Mutations in a nanobody against a YgiT-type zinc finger protein

The target is a bacterial YgiT-type zinc finger domain-containing protein.

Target sequence: MGSAIRETYSEQHVTYTLEMDGKFYIVEHVPARVCLETGEQYFAPETVENIQKIIWGQRKPVKVIETPVYEFGLVATHP

Starting nanobody, numbered sequentially along the chain: EVQLVESGGGLVKPGGSLRLSCAASGFTISDYAMAWFRQAPGKEREFVSAITAGGSTIYADSVKGRFTISRDNAKNSLYLQMNSLRAEDTAVYYCARHSLRLGVSSSSGKVYWGQGTLVTVSS

Predicted complex (target, then binder):
Amino acid sequence: MGSAIRETYSEQHVTYTLEMDGKFYIVEHVPARVCLETGEQYFAPETVENIQKIIWGQRKPVKVIETPVYEFGLVATHP
Amino acid sequence: EVQLVESGGGLVKPGGSLRLSCAASGFTISDYAMAWFRQAPGKEREFVSAITAGGSTIYADSVKGRFTISRDNAKNSLYLQMNSLRAEDTAVYYCARHSLRLGVSSSSGKVYWGQGTLVTVSS
């Protein structure tokens, strides 16, 4: 069952995004430990706590951005 | 399947109290941040209170000192004790779960909503 698995982790800063009521909330520069082999992200418990407080604590955003939104559909073809 | 079922709403006079409950299934409540939101007629849904996975509590300024959020991990349930109710507290109250959890988590998420329970504060 068990085998030795060598995994490489990188300490990175990532962007966390939450969709709520048709709006997107972005938390930039979140510290994370990322497994380079799988892409799995691990947030420390304090980091999880802070993201949750930031989003639901209703802090004033540092900036607001416009982002394009597309509807899925068929792309027209040319003769 | 994630399910959130609110109960405990009703009609109450100003100055009264109500206790809302939210029964959660399909996940372990203590792994996530849980929240109460409310939506008054003609308004957008607004934040009321949250309890983080670590147990820290957050309150909107308009409810601080009057409302208390809590959870019971053994019953997998979230509660909102509402005291000193005012007419402006009239709304449908929704239980919510943040998708970010302890352990491995995606860098993107959404909020899971219950169906809501109506609270009416009127003379």

All structures and outcomes described here are computed predictions, not measurements.

Trial 1 makes S107→I and G109→D in the binder's CDR3 loop. Both original residues form backbone-to-backbone hydrogen bonds with target T17, and G109 also bonds to target E19. The variant ranks far worse than its parent, the best design so far, and has no reliably modelled pose. Pairing with a target strand requires a close approach and a suitable backbone shape, which either mutation could disturb.

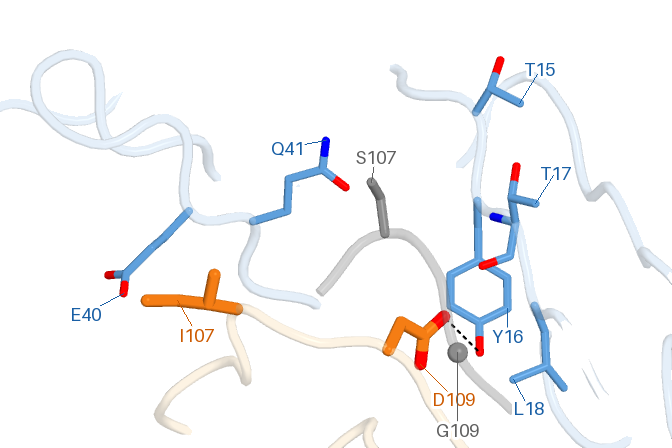
S107→I and G109→D near target Y16, T17 and L18, with old side chains in gray, new ones in orange and target residues in blue. The close-ups each come from a single predicted structure, whose polar contacts are dashed; the discussion ignores those that don't recur across predictions.

Trial 2 combines S106→R with S107→T. Binder S106 only grazes target Y16 and F43, while S107 pairs with the backbone of target T17. This design ranks worse. Its position on the target is uncertain, so contacts cannot show which mutation is responsible.

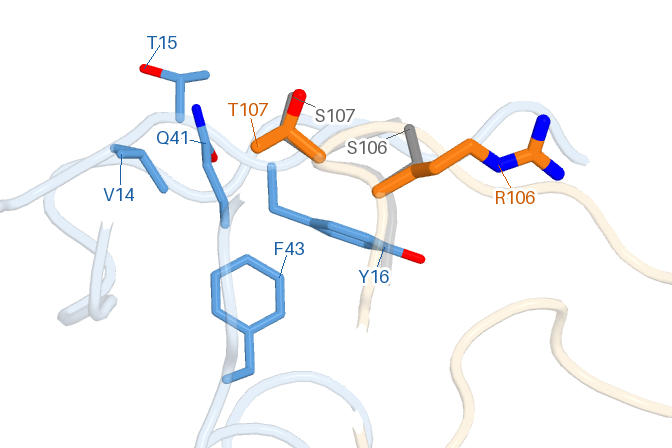
S106→R and S107→T near target T15, Y16, Q41 and F43.

Trial 3 makes A33→R in CDR1 and V111→I in CDR3. The alanine rests against Q52 and W56 on the target's helix, and the valine against target L18 and M20. The pair is predicted to be severely damaging, and no dependable complex emerges. A long, charged arginine may not fit where a methyl group sat, although the milder isoleucine mutation could also contribute.

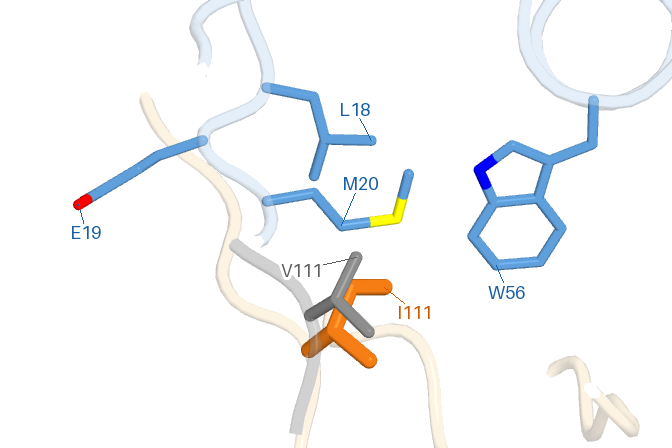
V111→I near target L18, E19, M20 and W56.

Trial 4 introduces S99→I and S106→R. Both serines lightly touch target Y16, and S106 also brushes target F43. The result ranks far below the parent, with no trustworthy pose to explain why. Residues with little target contact may still matter, perhaps by shaping the loop.

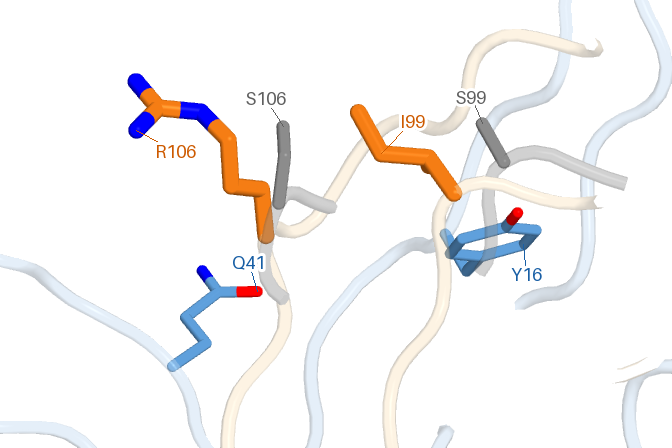
S99→I and S106→R near target Y16 and Q41.

Trial 5 pairs S99→R with S105→N. Binder S99 has only its faint contact with target Y16, whereas S105 bonds to the backbone of target Q41 and lies against target F43. These mutations are predicted to be highly damaging, and the binder cannot be placed with confidence. Larger side chains might distort the loop, but their effects cannot be separated. The starting design remains the parent.

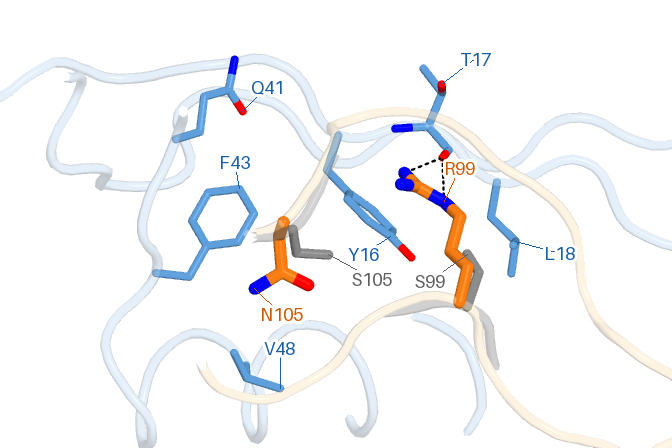
S99→R and S105→N near target Y16, Q41 and F43.

Trial 6 makes L102→W and V104→K in CDR3. The leucine contacts P45 and V48 at the start of the target's helix, and the valine sits against E40 on a target strand. The variant ranks better and becomes the parent. W102 keeps both helix contacts, while K104 forms a salt bridge with target E40 and reaches target Y42. Binder G103 gains a backbone hydrogen bond with target F43, although binder F47 loses touch with target Q58. A positive charge beside a glutamate and a broad ring against a proline are both plausible sources of the gain.

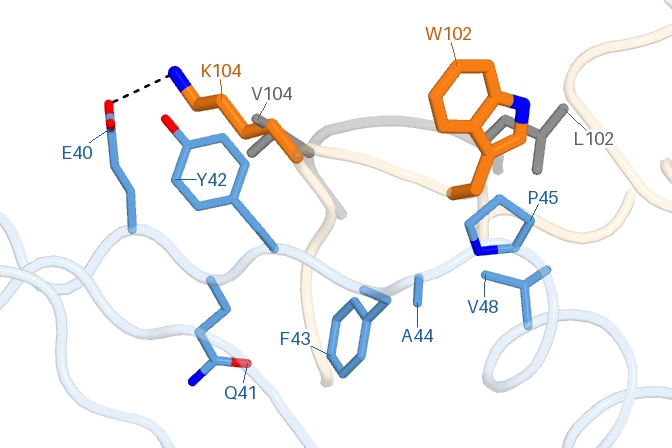
L102→W and V104→K near target E40, Y42, P45 and V48.

Trial 7 applies S107→N and G109→W to the new parent, at the positions that pair with the backbone of target T17 and E19. It ranks far worse and yields no credible pose. Tryptophan is much bulkier and less flexible than glycine and may obstruct the pairing, though the asparagine could share the blame.

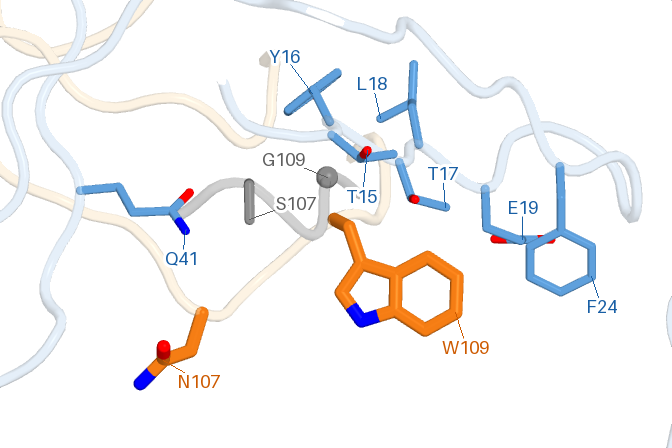
S107→N and G109→W near target T17, L18 and E19.

Trial 8 combines W102→I with G109→N. The tryptophan covers target P45 and V48, and the glycine bonds to target T17 and E19. The combination is predicted to be strongly damaging. I102 scarcely reaches target P45. N109 keeps the backbone bond to target E19, but neither it nor binder S107 bonds to target T17 any longer, and binder G103 loses its bond to target F43. New contacts, from binder H98 to target Q52 and binder S99 to target Y16, apparently cannot offset a loop loosened from both helix and strand.

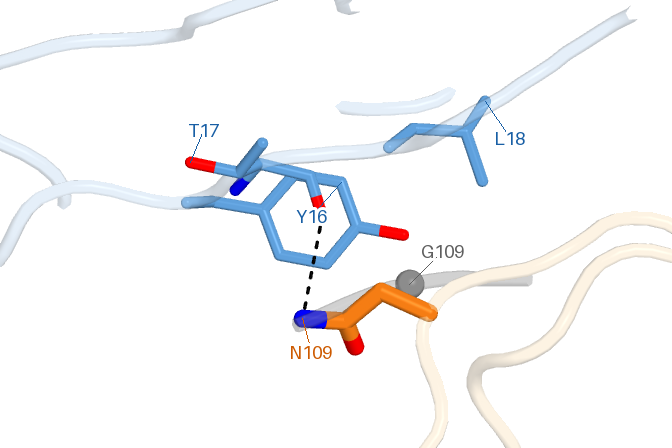
G109→N near target Y16, T17 and L18.

Trial 9 makes L100→I and S105→F. The leucine sits among target Y16, F43, V48 and I51, while the serine bonds to target Q41 and touches F43. The design ranks worse. Yet these contacts all persist, and both I100 and binder H98 gain contact with target Q52, the latter including a hydrogen bond. The contacts do not explain this result.

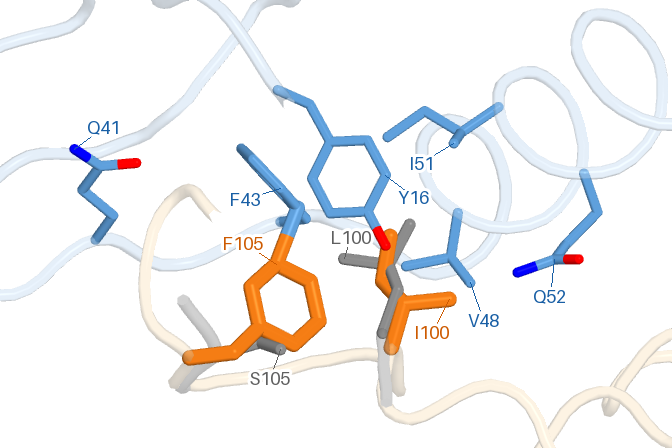
L100→I and S105→F near target Y16, F43, V48, I51 and Q52.

Trial 10 joins G54→Y in CDR2 with S106→R. The glycine backbone bonds to target E49, and the serine skims target Y16 and F43. The pair is predicted to be tolerated, ranking about level with the parent, which is retained. Y54 exchanges the hydrogen bond for packing against target P45 and E49, R106 stays peripheral, and binder F47 regains target Q58. The gains and losses may simply cancel. Tolerance of R106 here suggests that its partners caused the trouble in trials 2 and 4, although the parent then was different.

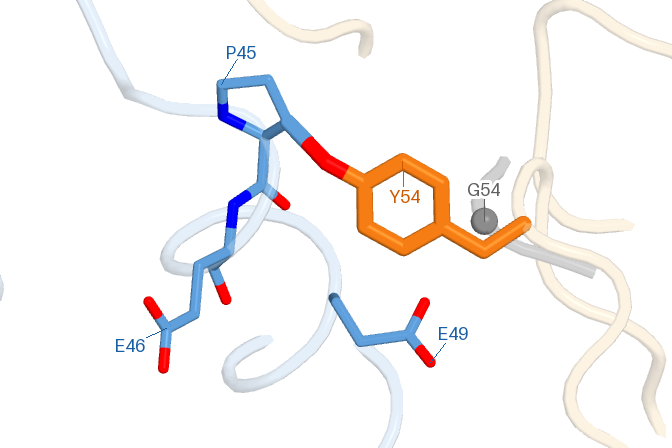
G54→Y near target P45, E46 and E49.

Trial 11 makes A50→W in CDR2 and S106→F. The alanine lies directly against target W56, while the serine is at the fringe of target Y16 and F43. This variant ranks far worse, and its pose is unresolved. A likely reason is that the new tryptophan needs space occupied by target W56, though an effect of the phenylalanine cannot be excluded.

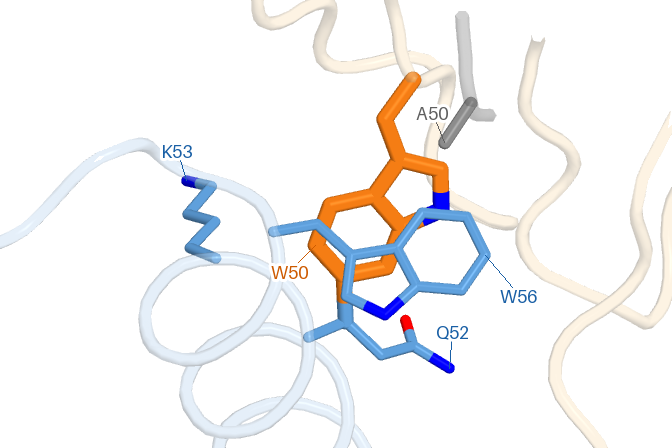
A50→W near target Q52, K53 and W56.

Trial 12 introduces H98→L and G109→K in CDR3. In the parent, the histidine hydrogen-bonds to target Y16 and contacts target Y16, L18 and W56, while the glycine pairs with target T17 and E19. The mutations are predicted to be damaging. L98 retains only target W56, and K109 touches target T17 without the backbone bonds. Binder A35 and A50 also lose target W56, and binder G103 loses its bond to target F43. Such scattered losses suggest that the binder sits differently on the target.

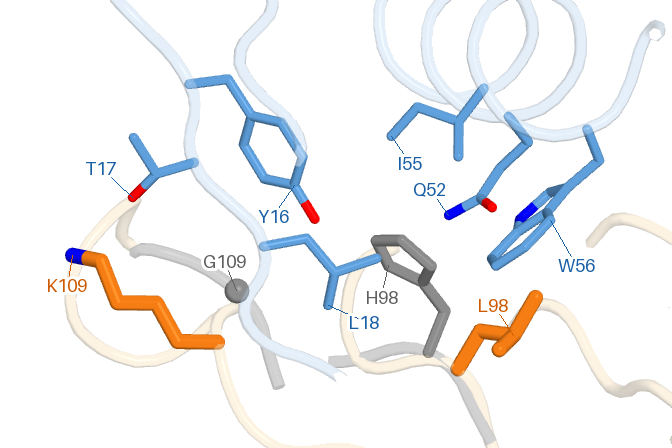
H98→L and G109→K near target Y16, T17, L18 and W56.

Trial 13 makes H98→W and K104→H. The original histidine lies between target Y16, L18 and W56, and the lysine forms the salt bridge with target E40. The design ranks better, and both mutations pass into the new parent. W98 preserves the histidine's contacts, including the hydrogen bond to target Y16, and adds target I51, Q52 and I55. H104 still touches target E40 and Y42 but makes no salt bridge. Binder F47 and T52 gain packing against target Q58 and Q52, respectively. The tryptophan is the likelier contributor, since its larger ring can fill the space between strand and helix while still offering an NH donor.

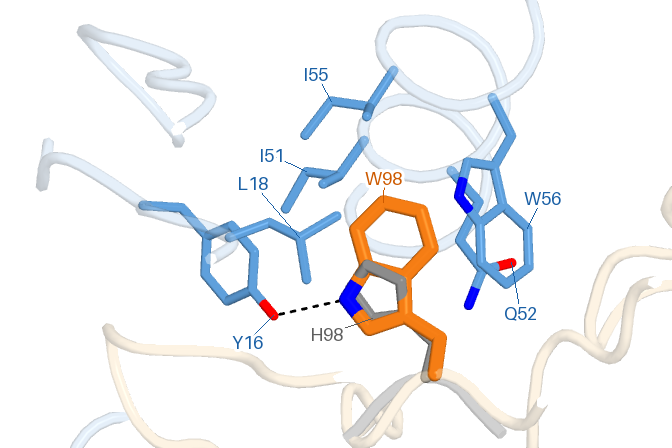
H98→W among target Y16, L18, I51, Q52, I55 and W56.

Trial 14 combines W98→Y with G109→F. The tryptophan spans the target's strand and helix, and the glycine bonds to target T17 and E19. The variant ranks far behind the parent, and no convincing complex is modelled. Tyrosine may fill the space less well, but every earlier variant lacking G109 also ranks worse, so this says little about tyrosine alone.

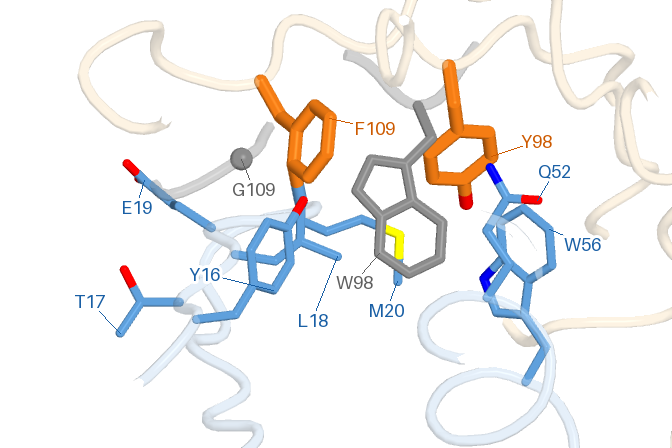
W98→Y and G109→F near target Y16, T17, E19 and W56.

Trial 15 makes I58→F in CDR2 and H104→K. The isoleucine contacts K53, W56 and G57 at the end of the target's helix, and the histidine rests on target E40 and Y42. The pair is predicted to be advantageous and is carried forward. F58 meets the same helix residues, and K104 restores the salt bridge with target E40. Binder Y59 gains a backbone hydrogen bond to target Q58, and binder R45 and S107 settle against target D21 and Y16, respectively, while binder W102 loses target V48. The broader aromatic surface, the recovered charge pair or both may account for the improvement.

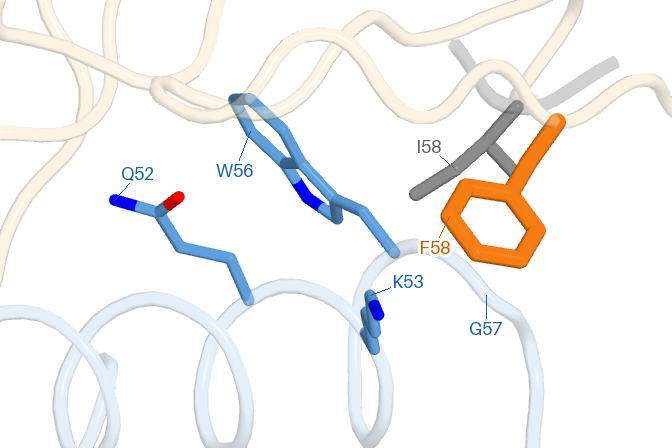
I58→F near target K53, W56 and G57.

Trial 16 introduces R101→G and S107→G. The arginine makes only glancing contact with target V48, while the serine lies against target Y16 and bonds to target T17. The change is predicted to be very damaging. G107 keeps the backbone bond but loses the packing, G101 remains marginal, and binder G103 no longer bonds to target F43. Binder L100 gains a backbone bond to target Q52 and binder W102 regains target V48, but the added glycines may leave the loop too flexible to benefit.

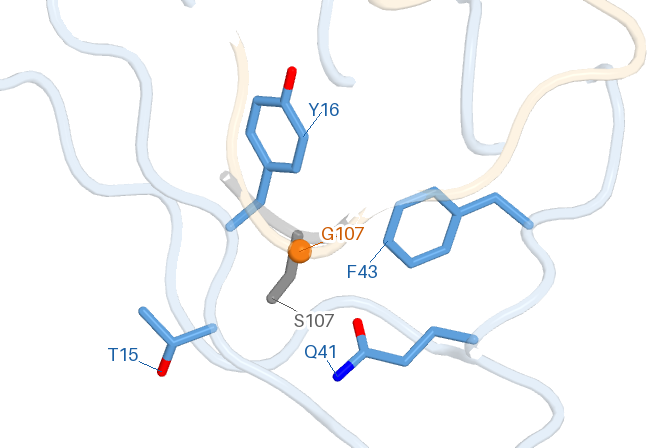
S107→G near target T15, Y16, Q41 and F43.

The best design overall is that of trial 15. It carries I58→F, H98→W, L102→W and V104→K, ranks far better than the start, and has a confidently predicted interface.

Final sequence: EVQLVESGGGLVKPGGSLRLSCAASGFTISDYAMAWFRQAPGKEREFVSAITAGGSTFYADSVKGRFTISRDNAKNSLYLQMNSLRAEDTAVYYCARWSLRWGKSSSSGKVYWGQGTLVTVSS

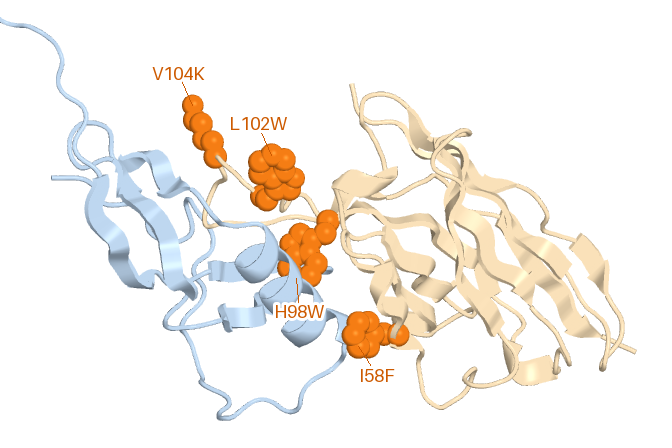
The final complex, with the target in pale blue, the binder in pale orange and side chains that differ from the start as orange spheres.

The predictions favor a binder that fills the largely hydrophobic surface between the target's strands and helix. Tryptophan at binder position 98 supplies both bulk and a hydrogen bond to target Y16, and leucine at 100 fits against target F43, V48 and I51. Aromatic side chains at binder positions 102 and 58 cover the two ends of the helix, and lysine at 104 complements target E40. Because the mutations come in pairs, these individual preferences are inferences.

The predictions also favor keeping the CDR3 backbone paired with the target, through binder G103 and S105 to target F43 and Q41, and binder S107 and G109 to target T17 and E19. Around target W56, the favored design keeps small alanines at binder positions 33, 35 and 50, alongside framework F37 and F47. Binder V111 and W113 cover target M20, and binder E44 and R45 form salt bridges with target K23 and D21. The changes to avoid are bulky side chains at binder positions 33, 50 and 99, extra glycines in CDR3, and replacement of binder S107 or G109, which accompanies a worse ranking whenever it is tried.